Designing a minibinder for a cyanobacterial anti-sigma factor antagonist

This site on an anti-sigma factor antagonist from Cyanophyceae asks a binder to cover greasy leucine and phenylalanine side chains while accommodating the serines and aspartate beside them, polar groups that are costly to bury without partners. The structures and binding outcomes described here all come from computation, not experiment.

Target sequence: MANTVEVIKLSGVFGGPQAQEFRQTISELVQGGTKALLLDCGNVTFIDSSGLGALVVALKTVRAGGGQLYLCNIPKQMMMLFELTSMDKVFQILKDAEEFFSLKLPPQQTSN

Starting 80-residue binder: MRELTEEEKALIGRILLDAIKIFNAYELELDEEFSRFDLRVFALVDQIRQGDEKAFSRLKEFYVKFKKFIKRVRRELGPQ

Backbone model:
């Protein structure tokens, strides 16, 4: 069982194999009950189209599970790609993790 | 550096969106090739913003090649 609220820190080059492993992680968290998920992008040094595609899939997966996905600390290269593809209008982008925890987040669910 | 024109933004965005779609269909088979395509797009965008008068023409040529690549991938790996 995963926590209802989760934070994942992305780092380095985000694409290809990292993107596939990330998709699996998101699927497992959603299956385990995660309803609010923050991706902290502050240590991402580069993202390519495969990484962007994985973020779109993650958004769909989280939404299908009834949750919400947020991003924060997006580096300039990544933000440029978001703007060029209009993903800045699709994703909920926050300044930082402090803003995320200031949101009205779902309470931790108690399993039976 | 100069602002991108609306025509330049439209082409760049279309290239990136097409790349996202084909990657989501064939993610493992195309990893290294996508990285090379994305790096080329970024270099061309930088050249456009630096005022290189031929960079937009080179970006259009890149997109022609990229569309041929997409067709080859779909033919060889099957539709998704």
């Amino acid at each position: 069982m995963a926590n209802t609220v989760e934070v994942i820190k992305l780092s380095g080059v985000f694409g290809g194999p990292q993107a596939q492993e990330f998709r699996q992680t998101i699927s497992e968290l959603v299956q385990g009950g995660t309803k609010a998920l923050l991706l902290d992008c502050g240590n991402v040094t580069f993202i390519d189209s495969s990484g962007l595609g994985a973020l779109v899939v993650a958004l769909k997966t989280v939404r299908a599970g009834g949750g919400q996905l947020y991003l924060c600390n997006i580096p300039k290269q990544m933000m440029m790609l978001f703007e060029l593809t209009s993903m800045d209008k699709v994703f909920q982008i926050l300044k930082d993790a402090e803003e995320f925890f200031s949101l009205k987040l779902p309470p931790q669910q108690t399993s039976n | 550096m100069r602002e991108l024109t609306e025509e330049e933004k439209a082409l760049i965005g279309r290239i990136l969106l097409d790349a996202i779609k084909i990657f989501n269909a064939y993610e493992l088979e195309l990893d290294e090739e996508f990285s090379r395509f994305d790096l080329r797009v970024f270099a061309l965008v930088d050249q456009i913003r630096q005022g290189d008068e031929k960079a937009f023409s080179r970006l259009k040529e890149f997109y022609v090649k990229f569309k041929k690549f997409i067709k080859r991938v779909r033919r060889e790996l099957g539709p998704q």

The binder meets the site with its first two helices and the loop between them. Each candidate is made from, and compared with, the best design so far, called the incumbent. Residues belong to the binder unless marked as the target's.

The first candidate combines Leu16→Lys and Phe23→Pro in helix 1 with Leu28→Ile in the loop. Leu16 rests on target Leu84 and Thr85, Phe23 on target Ser50, and Leu28 on target Gln20. The variant shows greatly reduced predicted binding, with no reliable placement. A charge on a greasy patch and a proline within a helix could both contribute.

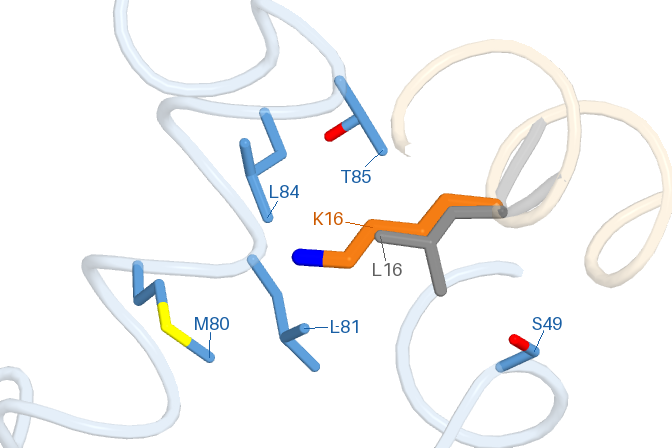
Leu16→Lys overlaid on the earlier pose, with the old side chain gray, the new one orange, and target residues including Leu84 and Thr85 blue. The close-ups each come from a single predicted structure, whose polar contacts are dashed; the description keeps to bonds found in a majority of the models.

Ser35→Arg replaces a helix 2 residue that grazes target Asp48. In the predictions, it appears to boost binding greatly, and this candidate becomes the incumbent. Arg35 only brushes target Gly16 and Pro17, but Leu4 now reaches target Leu84 and Arg49 target Met80, so the benefit may be indirect.

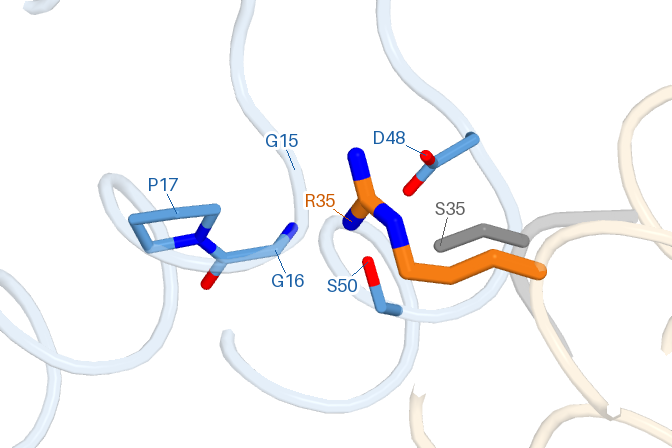
Ser35→Arg near target Gly16, Pro17 and Asp48, with the old binder overlaid on the new pose.

Leu16→Met alters a contact with target Thr85. With methionine in place, predicted binding falls. Met16 adds target Leu81, but Glu27 loses its salt bridge to target Arg23, which may outweigh the extra packing.

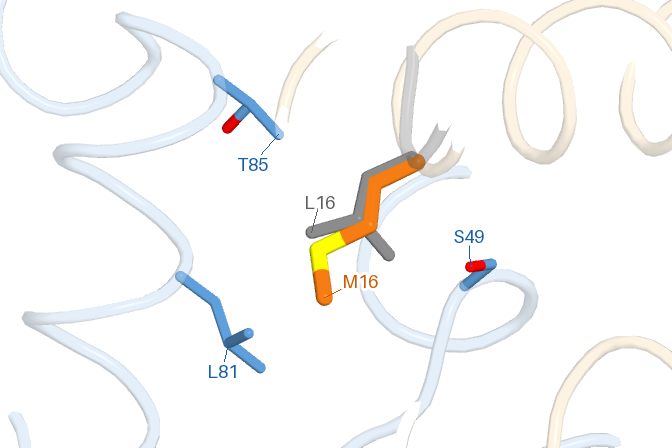
Leu16→Met beside target Leu81 and Thr85.

Ile20→Leu, Phe34→Leu and Arg49→Trp span both helices. Ile20 sits against target Leu52 and Gly53, Phe34 skims target Ser50, and Arg49 meets target Met80. The computed binding outlook is strongly negative. Leu20 keeps only target Leu52, Leu34 has no lasting contact, and Trp49 stays on target Met80. No single substitution can be blamed.

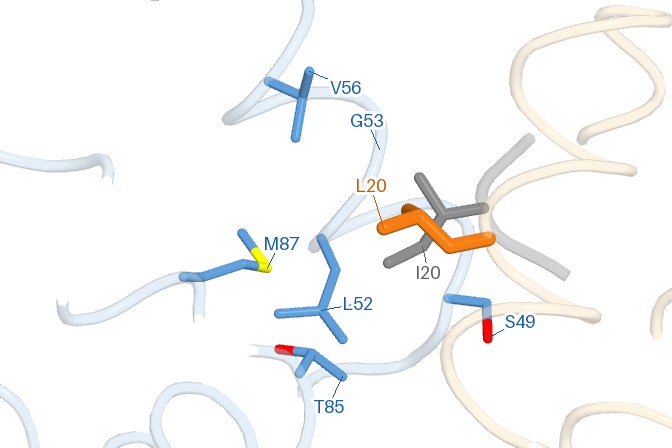
Ile20→Leu beside target Leu52 and Gly53.

Leu17→Ile reshapes a helix 1 side chain lying on target Thr85. With it, the binder is predicted to grip about the same, and the incumbent stays. The contact persists, suggesting that either isomer fits.

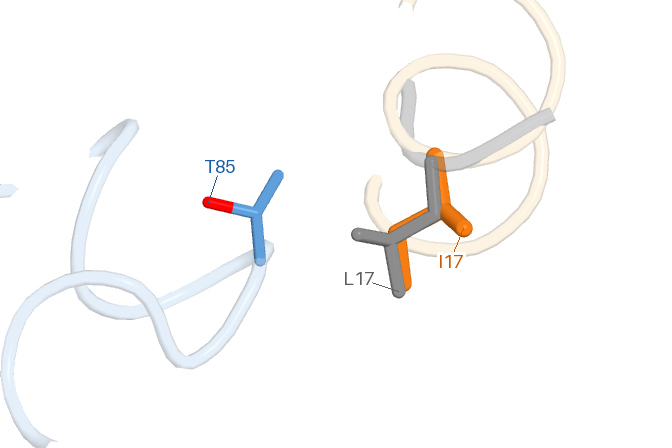
Leu17→Ile beside target Thr85.

Phe34→Asn replaces the ring that skims target Ser50. The variant shows much weaker modelled binding. Asn34 hydrogen-bonds to target Asp48 and Ser50, but Leu4, Ile20 and Phe23 each lose a contact. The new bonds may not repay the loss of a ring that could support the binder's own packing.

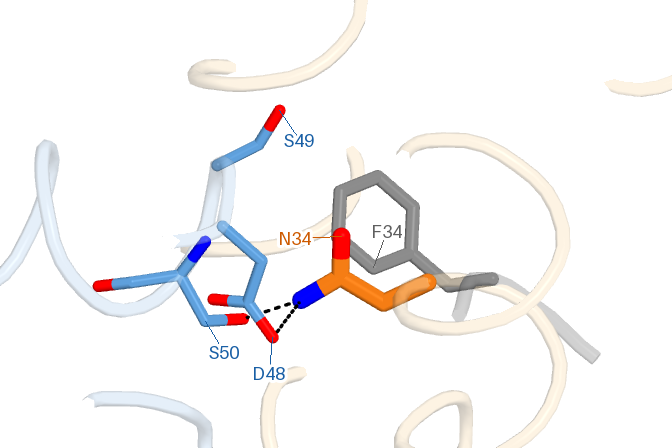
Phe34→Asn near target Asp48 and Ser50, with the old binder overlaid on the new pose.

Arg35→Tyr changes the residue brushing target Gly16 and Pro17. By calculation, it appears to compromise binding severely. Tyr35 hardly reaches target Asp48, and Ile20 trades target Gly53 for target Ser49. These small shifts do not explain so large a loss.

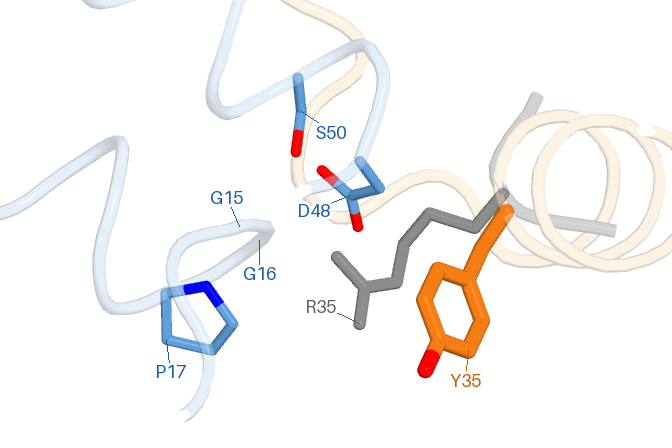
Arg35→Tyr near target Gly16, Pro17 and Asp48.

Ile20→Tyr, Asp31→Asn and Asp38→His come together. Ile20 touches target Leu52 and Gly53, loop residue Asp31 has no stable partner, and Asp38 in helix 2 hydrogen-bonds to target Ser49, close to target Asp48. With these in place, expected binding falls steeply, and no dependable pose emerges. Crowding at position 20 and lost hydrogen bonds are both plausible causes.

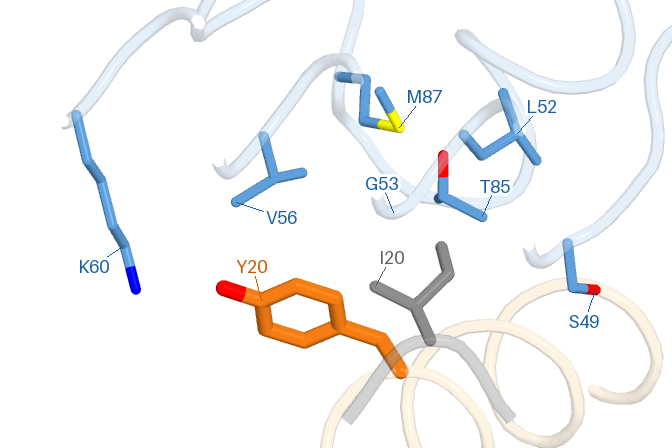
Ile20→Tyr overlaid on the earlier pose near target Leu52, Gly53 and Val56.

Leu17→Asp, Asp38→Tyr and Phe42→His alter, respectively, a contact with target Thr85, the bonds to target Ser49, and helix 2 packing against target Phe46, Asp48 and Leu81. The predicted outlook for binding is very poor. The binder cannot be placed with confidence, perhaps because two hydrophobic contacts turn polar as the aspartate disappears.

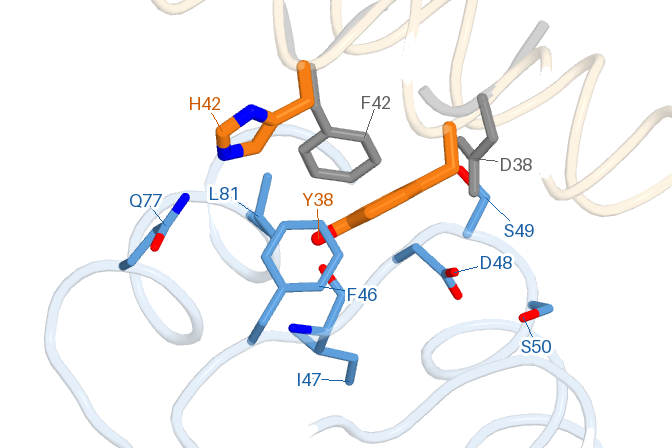
Asp38→Tyr and Phe42→His overlaid on the earlier pose near target Phe46, Ser49 and Leu81.

Ile20→Tyr now comes alone, at the contact with target Leu52 and Gly53. With it, the binder is predicted to grip far worse. Tyr20 also reaches target Val56, but Asn24 loses target Gly53 and Phe42 loses target Asp48. The ring may be too bulky to let the helices seat as before.

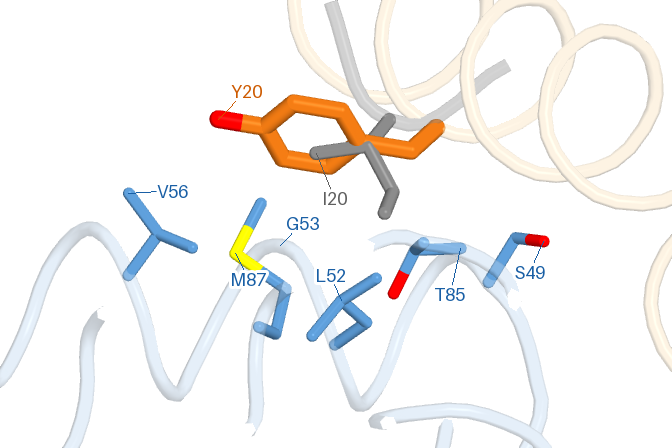
Ile20→Tyr beside target Leu52, Gly53 and Val56.

Phe23→His, Arg35→Met and Asp38→Tyr change the packing on target Ser50, the light touch on target Gly16 and Pro17, and the bonds to target Ser49. The variant shows sharply reduced computed binding and no trustworthy pose. Losing Asp38 is again a suspect, though not isolated here.

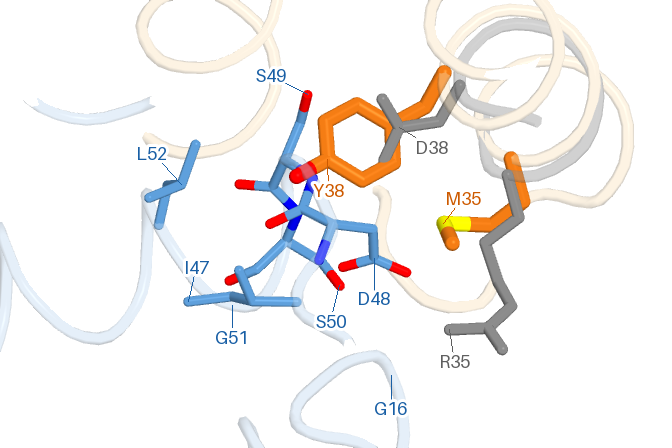
Asp38→Tyr and Arg35→Met overlaid on the earlier pose near target Gly16, Asp48 and Ser49.

Another candidate carries Leu16→Val, Asn24→Ser and Arg35→Phe. Leu16 meets target Thr85, and Arg35 grazes target Gly16 and Pro17. Asn24, in helix 1, hydrogen-bonds to the backbone of target Gly53 and touches target Val57. In the model, the set appears to compromise binding badly, leaving the pose uncertain. The shorter valine and serine may fail to reach their partners.

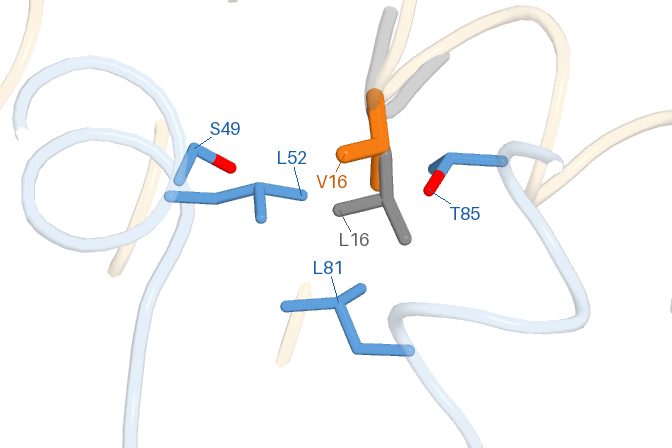
Leu16→Val near target Leu81 and Thr85.

Ile12→Tyr, Ile20→Val and Arg49→Glu affect a faint helix 1 contact with target Leu84, packing on target Leu52 and Gly53, and packing on target Met80. With these in place, predicted binding falls. Tyr12 lies against target Leu81 and Leu84, and Val20 adds target Met87, but Glu49 lets go of target Met80. That loss or the charge reversal may offset the gains.

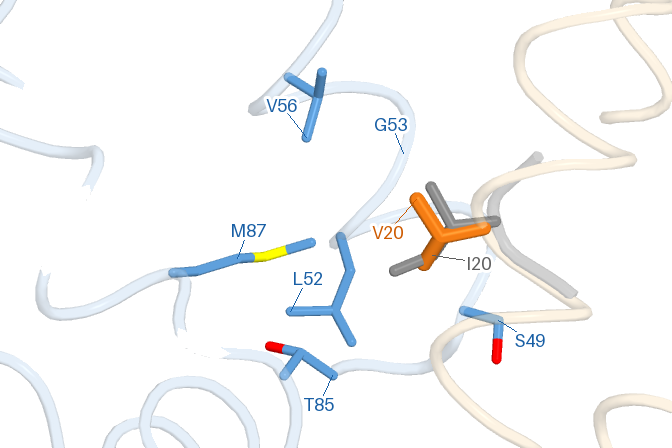
Ile20→Val beside target Leu52, Gly53 and Met87.

Phe23→Val, Arg35→Ala and Phe42→Leu all shrink side chains. Phe23 rests on target Ser50, Arg35 brushes target Gly16 and Pro17, and Phe42 covers target Phe46, Asp48 and Leu81. The computed binding outlook is strongly positive, and all three pass into the new incumbent. Val23 and Leu42 keep those partners, Ala35 makes no persistent contact, and Asp38 gains a hydrogen bond to the backbone of target Ser50. Together, the smaller residues may let the binder settle more snugly.

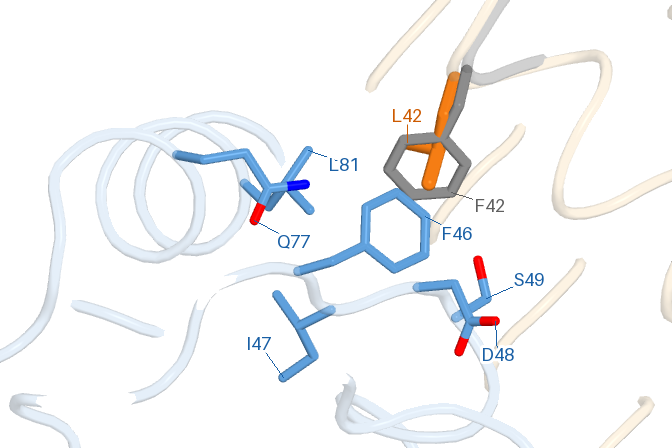
Phe42→Leu beside target Phe46, Asp48 and Leu81.

Leu30→Asn changes a loop residue lying on target Pro17 and Gln20. With it, the binder is expected to grip about as well, and the incumbent stands. Asn30 hydrogen-bonds to target Gln20, apparently an even trade for the packing.

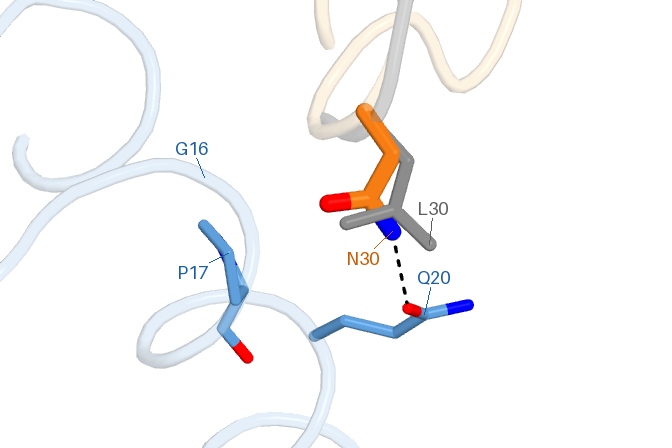
Leu30→Asn beside target Pro17 and Gln20.

Lys9→Met, Leu16→Tyr and Leu30→Ser follow. Lys9 in helix 1 touches target Leu84, Leu16 target Leu84 and Thr85, and Leu30 target Pro17 and Gln20. The variant shows far lower predicted binding. Met9 moves to target Gln77, Met80 and Leu81, while Ser30 scarcely meets target Gln20. Tyr16 reaches target Phe46 through Ser49 and target Leu81, possibly displacing Leu42, which loses target Asp48 and Leu81.

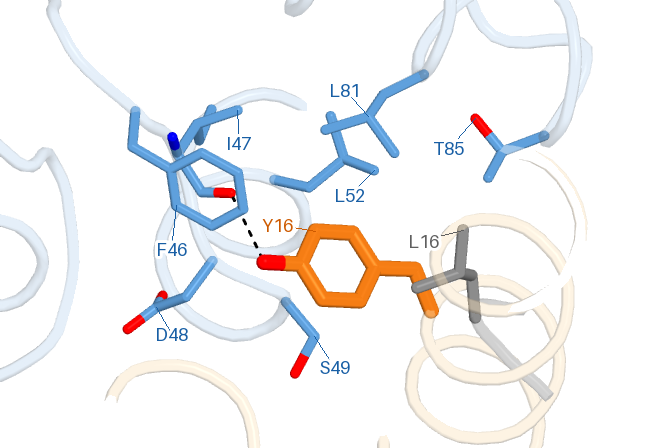
Leu16→Tyr among target Phe46, Ile47, Asp48, Ser49 and Leu81.

Glu27→Asp in the loop, Ala35→Arg in helix 2 and Leu77→Arg in helix 3 replace residues without stable target contacts. As modelled, the set appears neutral, and it is not kept. Asp27 forms a salt bridge with target Arg23, and Arg35 grazes target Pro17. Such contacts may add little if they remain exposed to water.

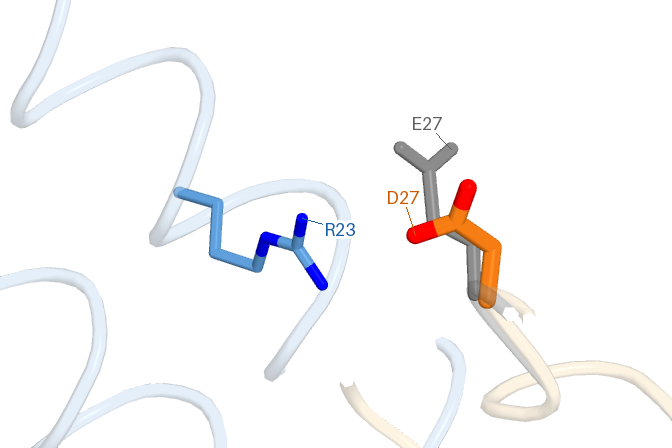
Glu27→Asp beside target Arg23.

Asp38→Ala removes a carboxylate that lies near the like charge of target Asp48 and hydrogen-bonds to target Ser49 and Ser50. With alanine in place, predicted binding falls drastically, and no convincing pose remains. The hydrogen bonds probably matter more than the repulsion.

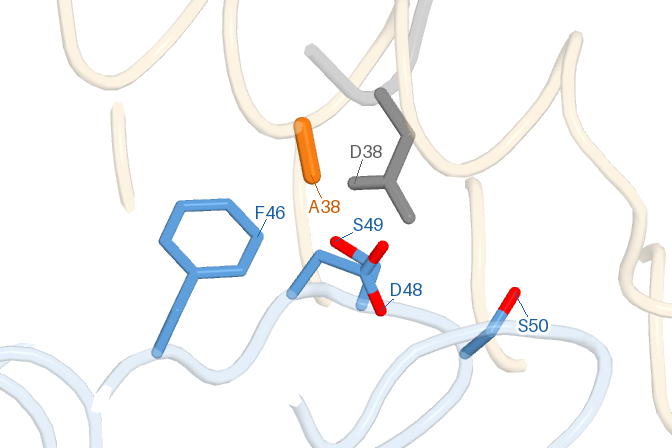
Asp38→Ala overlaid on the earlier pose near target Asp48, Ser49 and Ser50.

Ile20→Ser comes with Glu29→Ile and Leu30→Gln in the loop. Ile20 meets target Ser49 and Leu52, Glu29 touches target Gly16 and pairs with target Arg23, and Leu30 covers target Pro17 and Gln20. With these, the binder is predicted to grip much worse. Ser20 keeps its neighbours, Ile29 lies on target Gly16, Ala19 and Gln20 without the salt bridge, and Gln30 makes only glancing contact. Lost hydrophobic bulk and charge pairing may both count.

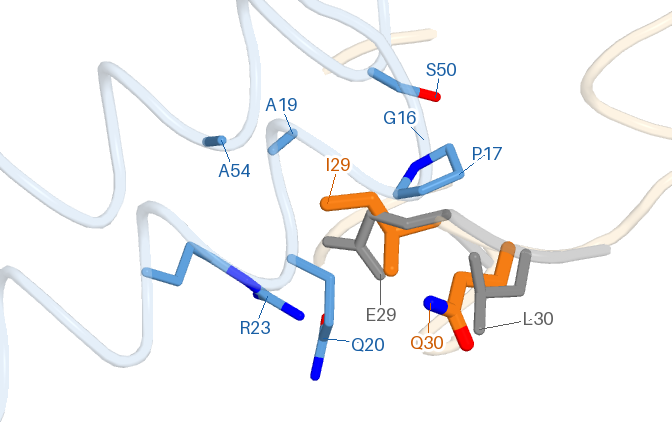
Glu29→Ile and Leu30→Gln near target Gly16, Pro17, Gln20 and Arg23.

The best design overall carries Phe23→Val, Ser35→Ala (by way of arginine) and Phe42→Leu. Its predicted binding is far better than the starting design's, and its interface is modelled with confidence.

Final sequence: MRELTEEEKALIGRILLDAIKIVNAYELELDEEFARFDLRVLALVDQIRQGDEKAFSRLKEFYVKFKKFIKRVRRELGPQ

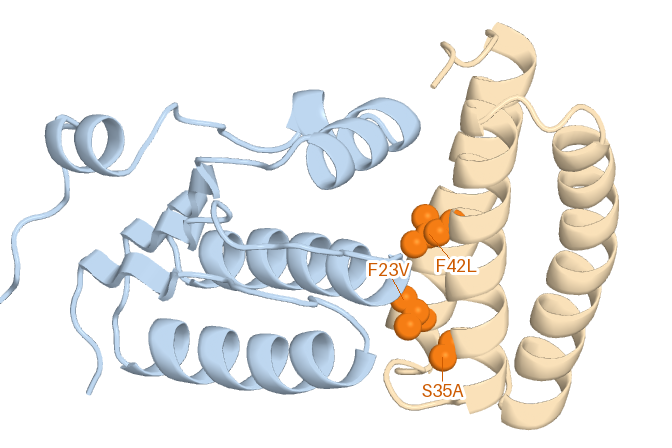
The final complex, with the target pale blue, the binder pale orange, and side chains that differ from the start as orange spheres.

The predictions favor an aspartate at binder position 38, hydrogen-bonded to target Ser49 and the backbone of target Ser50 despite the nearby negative charge. Around it they favor moderately sized aliphatic residues: Leu39 and Leu42 on target Phe46, Ile20 on target Leu52, Val23 on target Ser50, Leu16 on target Leu84 and Thr85, and leucine or isoleucine at position 17. The preferred design also bonds Asn24 to target Gly53, pairs Glu29 with target Arg23, and rests Arg49 on target Met80, though none of these is tested alone. Position 30 accepts leucine or asparagine, and position 35 needs no target contact in the final design.

The predictions argue against replacing Asp38, and against methionine at 16, tyrosine at 20 or 35, and asparagine in place of Phe34. Extra contacts from one side chain are a poor guide at this site, because they often come at the expense of contacts elsewhere.